# Side-chain recognition between a nanobody and Listeria Lin2157

The target was the Lin2157 protein from Listeria.

Target sequence: MVKVTYDGVYVLSVKEDVPAAGILHAGDLITEIDGQSFKSSQEFIDYIHSKKVGDTVKIKYKHGNKNEEASIKLTAIDKKGTPGIGITLVDDLEHHHHHH

Starting nanobody, numbered sequentially along the chain: QVQLVESGGGVVQPGRSLRLSCAASGSISSIITVGWYRQAPGKQRELVASITIGSGKKNYADSVKGRFTISRDNSKNTMYLQMNSLKPEDTAVYYCYAAVPKNPDGPFGIARLYWGQGTQVTVSS

All structures and outcomes described here were computed, and none was measured in an experiment.

## The CDR2 and CDR3 loops

The first mutant, Asn59Phe in the binder's CDR2, left predicted binding unchanged. Neither it nor the starting design could be placed reliably on the target, so the aromatic ring had no identifiable partner. The starting design remained the parent, the best design so far.

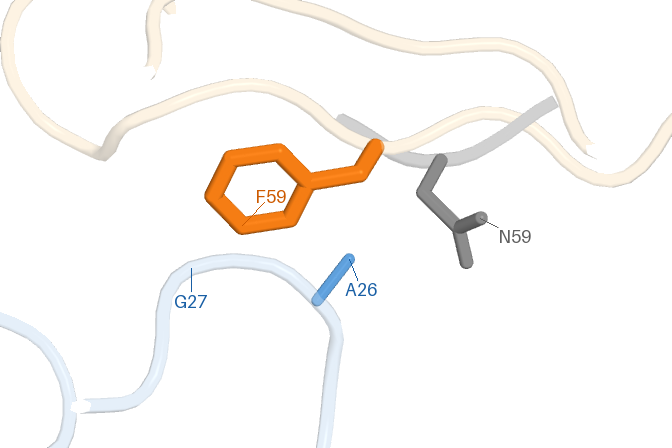
Asn59Phe near target Ala26 and Gly27, with the old side chain gray, the new one orange and target residues blue. Here and below, any dashes link polar atoms that lie close in one sampled model; the text follows the consensus of the predictions, so the two can differ.

Gly109Arg, Ala111Trp and Leu113Ile, made together in CDR3, were predicted to be damaging. They added charge and bulk to the loop, but with the binding mode still uncertain, no contact could explain the loss.

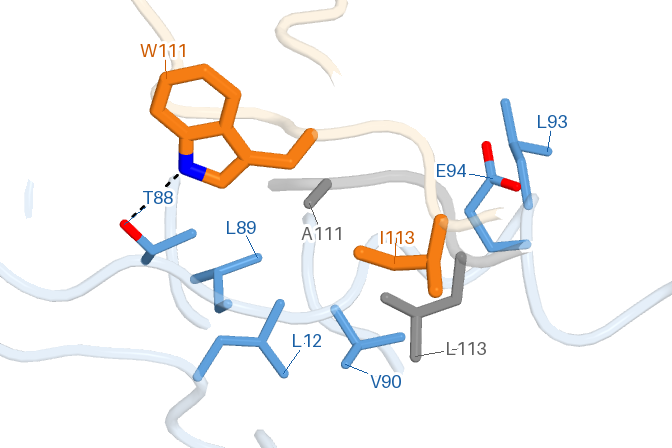
Ala111Trp and Leu113Ile with target Leu12, Leu89 and Val90.

Gly109Glu alone greatly improved predicted binding, and this mutant became the parent. The nanobody now took a defined position, with Glu109 lying against target Ile45 and Ile77 and hydrogen bonding to target His49. Its backbone paired with that of Leu89 in a target strand. Glutamate probably suited this site because its methylene groups could meet the isoleucines while its carboxylate reached the histidine.

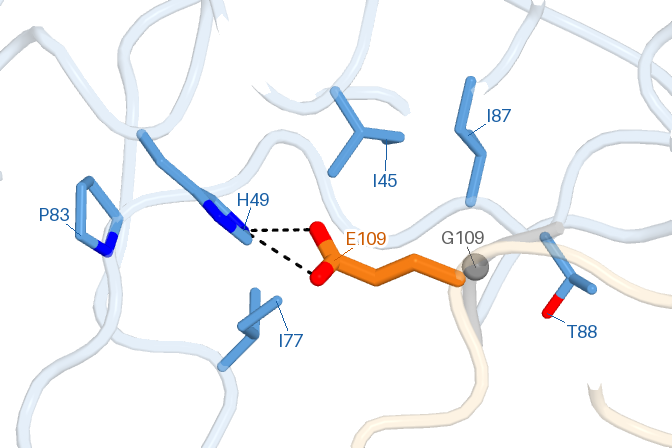
Gly109Glu with target Ile45, His49 and Ile77.

Lys58Ile in CDR2 was predicted to be tolerated, without gain, and was not kept. Neither side chain made lasting contact with the target, which may explain why removing the charge mattered little.

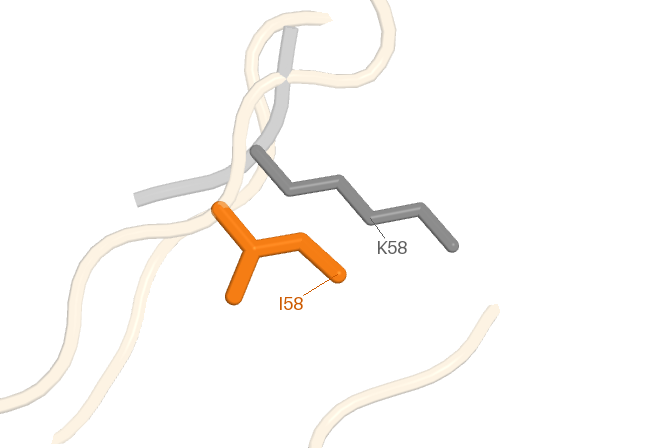
Lys58Ile, with no target residue close enough to draw.

Combining Lys58Ile with the CDR3 mutations Pro107Arg and Arg112Ile also left predicted binding unchanged. Binder Pro107 had rested on target Ile77; arginine kept that contact, reached target Thr82 and formed a salt bridge with target Asp78. Neither new isoleucine engaged the target, and the nanobody shifted. An attractive charge pair thus brought no net benefit in this combination.

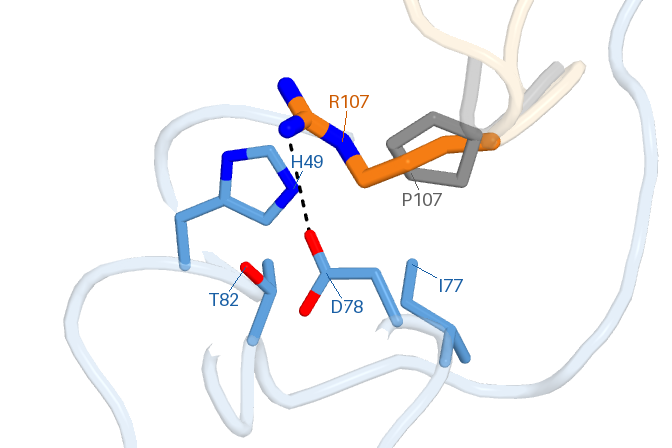
Pro107Arg with target Ile77, Asp78 and Thr82.

On its own, Arg112Ile was predicted to be neutral, so the parent stood. The arginine's glancing contact with target Asp91 disappeared and the nanobody moved. Binder Tyr37 and Trp115 met target Leu93 and binder Asn59 met target Ala26, while binder Lys57 left target Glu16. These gains and losses may have balanced.

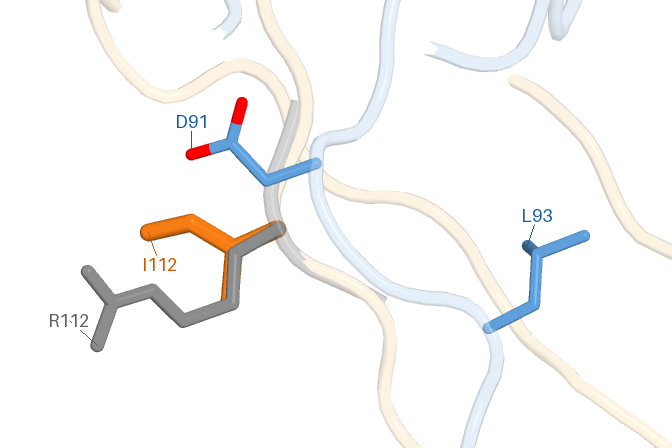
Arg112Ile with target Asp91 and Leu93.

## Around the target strand at Leu12

Predicted binding was sharply reduced by Thr33Trp in CDR1, Lys57Leu in CDR2 and Tyr97Phe in CDR3. The tryptophan reached target Leu12, but binder residue 97 lost its hold on that leucine, and binder Leu57 no longer met target Glu16. The nanobody shifted, and its Lys102 gained a salt bridge with target Asp91. Added bulk, lost charge or the missing hydroxyl could each have been responsible.

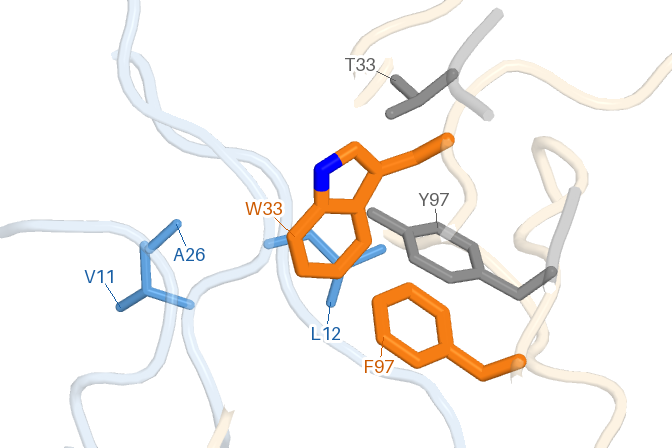
Thr33Trp and Tyr97Phe with target Val11, Leu12 and Ala26.

Lys57Ser was predicted to be tolerated but offered no advantage. Where lysine had lain against target Glu16, serine made a hydrogen bond to it, suggesting that a small polar group could serve as well as a positive charge.

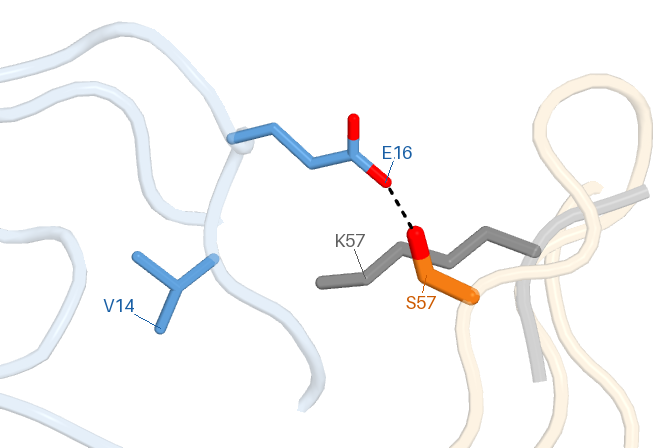
Lys57Ser with target Val14 and Glu16.

Thr52Asp in CDR2 was predicted to be advantageous and joined Glu109 in the parent. Threonine had made no consistent contact, whereas aspartate grazed target Ser13 and Val14, and binder Asn59 settled against target Ala26. Such light contacts did not fully explain the gain, although the loop may have been better seated.

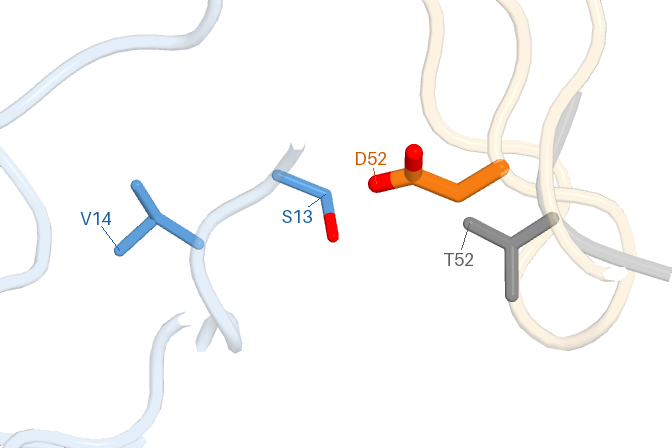
Thr52Asp with target Ser13 and Val14.

The mutant carrying Ser50Val and Asp52Tyr in CDR2 and Leu113Lys in CDR3 had much reduced predicted binding. Valine lost the serine's faint contact with target Ala26, which binder Asn59 also left, while tyrosine lay against target Ser13. Binder Leu113 had spanned target Leu12 and Val90, but lysine retained only Val90. Placing a charge on this hydrophobic patch was a plausible cost, though it was not tested alone.

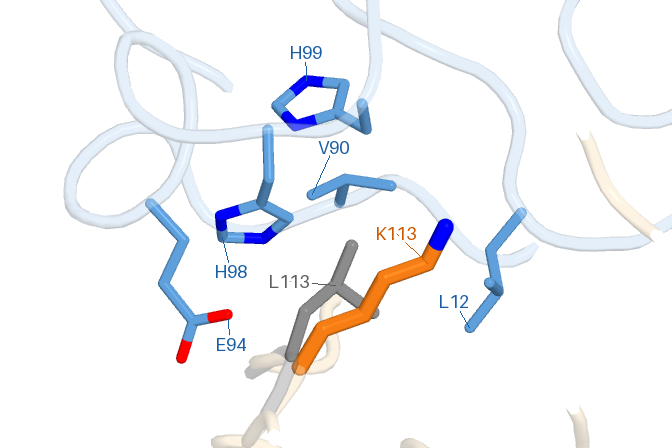
Leu113Lys with target Leu12, Val90 and Glu94.

## The target helix, the Leu89 strand and the Asp78 loop

Glu109Val reduced predicted binding. Valine preserved the backbone pairing with target Leu89, but lay on target Thr88 in place of Ile45, His49 and Ile77. The nanobody shifted, gaining contacts at target Leu93 and Thr82 while losing others, including that of binder Tyr97 with target Leu12. A short, nonpolar side chain apparently could not replace the reach and hydrogen bonding of glutamate.

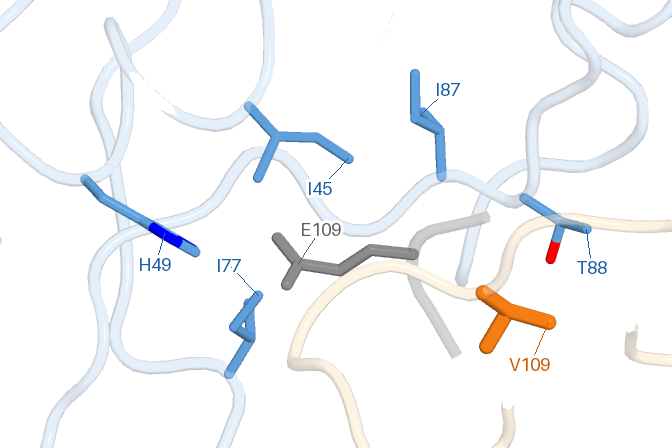
Glu109Val with target Ile45, His49, Ile77 and Thr88.

Together, the CDR3 mutations Tyr97His, Lys102Arg and Ala111Arg were predicted to be severely damaging. In the parent, Tyr97 had touched target Leu12, Lys102 had hydrogen bonded to target Gln42, and the Ala111 backbone had paired with target Leu89 and Asp91. The mutant had no dependable binding mode. A large arginine might have obstructed the backbone pairing, but its effect could not be separated from the others.

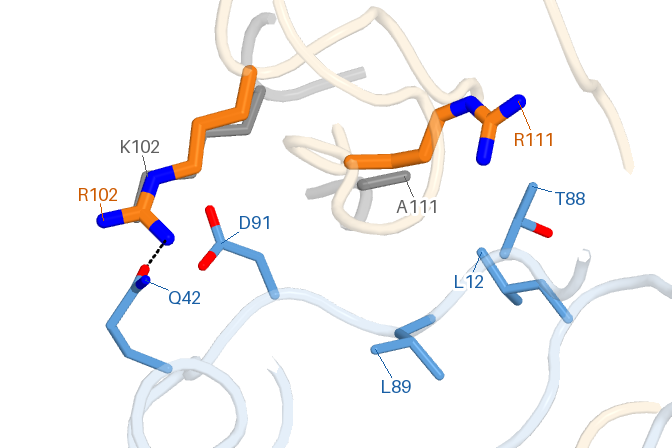
Ala111Arg and Lys102Arg with target Gln42, Leu89 and Asp91.

Ser50Thr and Asp52His in CDR2, with Phe108Gly in CDR3, reduced predicted binding. The light contacts of binder residues 50 and 52 with target Ala26, Ser13 and Val14 vanished, although binder Lys102 met target Asp91. Glycine kept the backbone hydrogen bond to target Thr88. The cost may have come from the lost CDR2 contacts or from a more flexible CDR3.

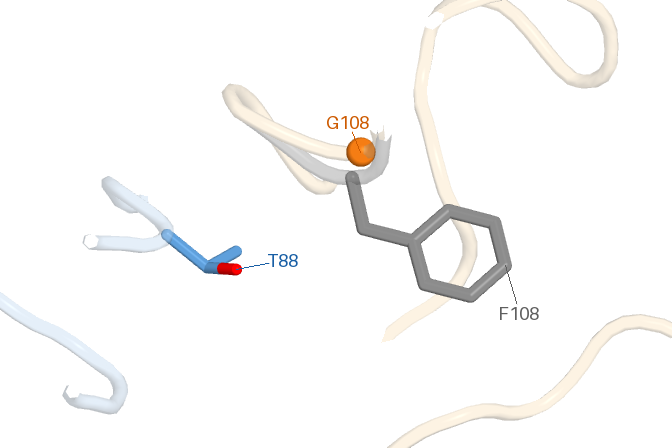
Phe108Gly with target Thr88.

Thr33Asn in CDR1, with Pro107Arg and Phe108Arg in CDR3, improved predicted binding, and all three were carried forward. Binder Arg107 added a salt bridge with target Asp78 and contact with target Thr82. Binder Asn33 touched target Leu12, as threonine had in this parent, and binder Arg108 preserved the backbone bond to target Thr88. Framework residues Tyr37, Arg45 and Trp115 gathered around target Leu93, while binder Ile110 and Ala111 released target Asp91. The same salt bridge had appeared earlier in a neutral mutant, so it could not take sole credit.

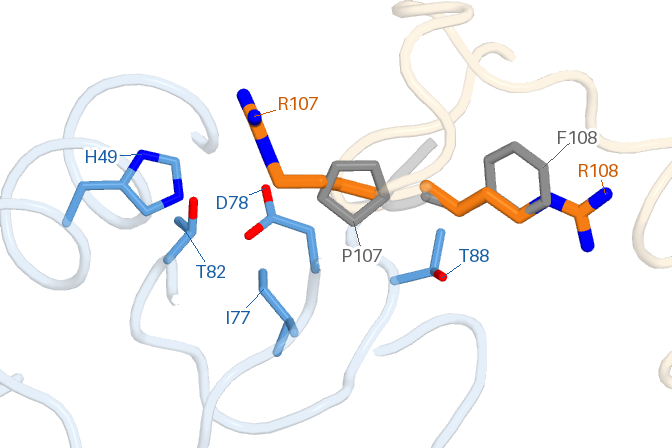
Pro107Arg and Phe108Arg with target Ile77, Asp78, Thr82 and Thr88.

Against this parent, Asn33Ser, Asn59Lys and Arg107Lys were predicted to be strongly damaging. Binder Lys107 kept the salt bridge with target Asp78 but lacked arginine's packing across that loop. Serine only brushed target Leu12, binder residue 59 exchanged target Ala26 for a marginal contact with target Val14, and framework Leu47 left target Gly27. New salt bridges from binder Lys57 and Lys102 to target Glu16 and Asp91, respectively, did not rescue the mutant, suggesting that charge pairing was a poor substitute for close fit.

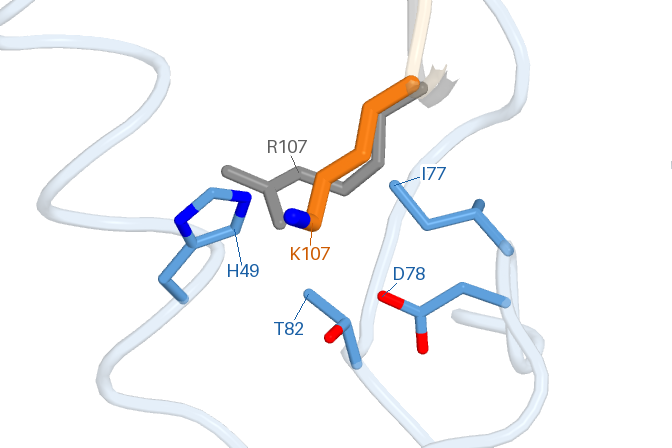
Arg107Lys with target Ile77, Asp78 and Thr82.

With Arg108Glu, Glu109Thr and Leu113Tyr in CDR3, predicted binding was greatly reduced. Binder Glu108 took over target Ile45 and Ile77 and hydrogen bonded to the target backbone from Ile85 to Ile87. Binder Thr109 kept its backbone pairing but lost the bond to target His49, while tyrosine retained the leucine's partners. Binder Arg107 lost its packing against target Ile77 and Asp78, and framework Arg45 left target Leu93. Moving the glutamate one position earlier apparently failed to reproduce its role in this setting.

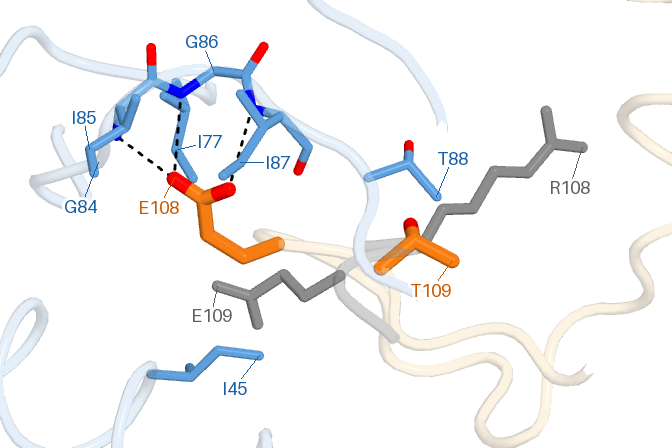
Arg108Glu and Glu109Thr, with the old binder laid onto the new pose, near target Ile45, Ile77 and Gly84 to Thr88.

## The rim and centre of the interface

Arg112Ile, repeated in the current parent, left predicted binding unchanged and was not retained. Neither residue engaged the target consistently, and framework Arg45 parted from target Leu93 at no evident cost.

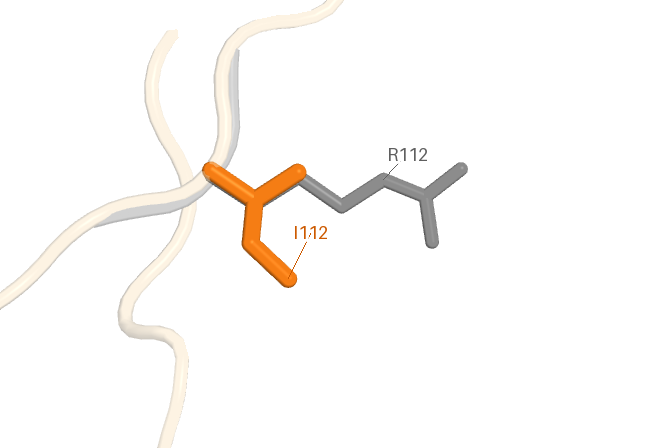
Arg112Ile, with no target residue near enough to be shown.

Asp52Gly, Tyr97Ile and Glu109Gln were predicted to be damaging as a set. Glutamine reproduced the glutamate's contacts, including the bond to target His49, but glycine lost target Ser13 and Val14, and isoleucine lost target Leu12. Binder Ala99 reached that leucine and binder Lys102 paired with target Asp91, while packing thinned at target Leu93 and Ile77. The result left open whether binder position 109 needed a charge.

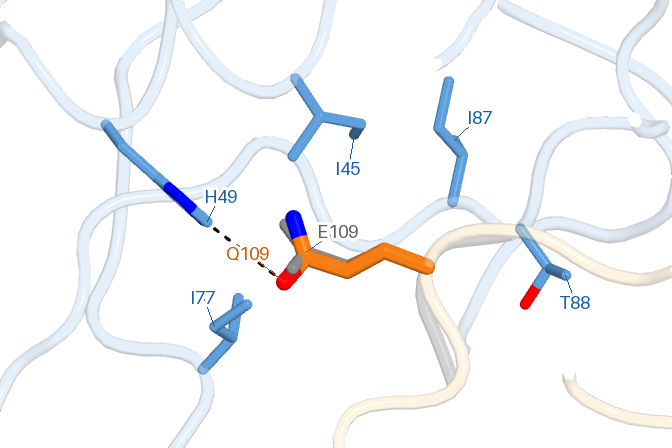
Glu109Gln with target Ile45, His49 and Ile77.

Asn59Gln in CDR2 reduced predicted binding. Asparagine had nestled against target Ala26, whereas glutamine, one methylene longer, hydrogen bonded to its backbone. Neither that bond nor added packing of binder Glu109 against target His49 compensated, which suggested that the shorter amide fitted better.

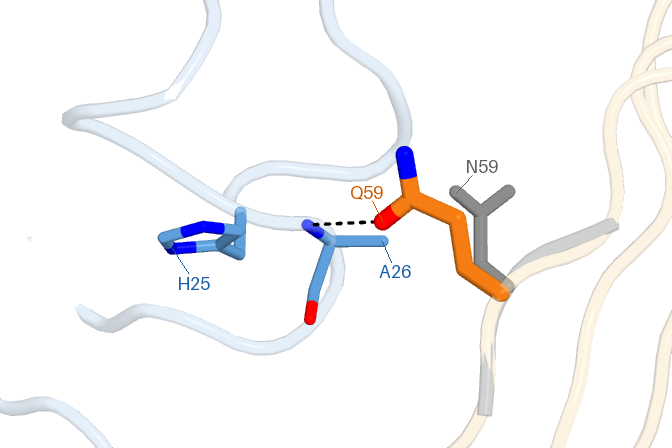
Asn59Gln with target His25 and Ala26.

## The assembled interface

The best design carried Thr33Asn, Thr52Asp, Pro107Arg, Phe108Arg and Gly109Glu. Its predicted binding was greatly improved over the start, and its interface was modelled with confidence.

Final sequence: QVQLVESGGGVVQPGRSLRLSCAASGSISSIINVGWYRQAPGKQRELVASIDIGSGKKNYADSVKGRFTISRDNSKNTMYLQMNSLKPEDTAVYYCYAAVPKNPDGRREIARLYWGQGTQVTVSS

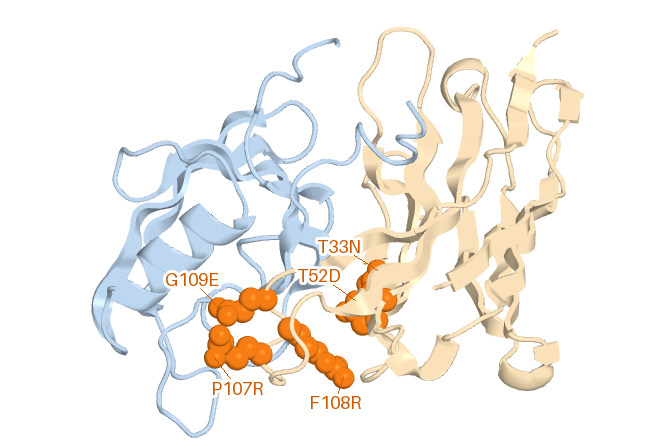
The whole final complex, with the target pale blue, the binder pale orange and side chains that differ from the start as orange spheres.

The predictions favored a CDR3 whose backbone bonded to target Thr88 and Leu89 through binder positions 108, 109 and 111. The clearest preference was for glutamate at 109, long enough to lie across target Ile45 and Ile77 and polar enough to bond to target His49. Beside it, the best design placed Arg107 on the target's Asp78 loop, Ile110 against the target helix and a small alanine at 111.

Around this centre, the favored arrangement covered the target's hydrophobic residues: Leu12 with binder Asn33, Tyr97 and Leu113, Val90 with the same Leu113, and Leu93 with framework Tyr37, Arg45 and Trp115. In CDR2 the predictions preferred aspartate at 52 and, once the binding mode was defined, asparagine at 59. Binder positions 58 and 112 tolerated isoleucine, and 57 tolerated serine.

The predictions disfavored valine at binder position 109 and glutamine at 59. They also went against every mutant that replaced binder Tyr97, Ala111 or Leu113, although those residues were changed only in combinations. Extra salt bridges and hydrogen bonds were generally not favored when they came at the expense of existing packing.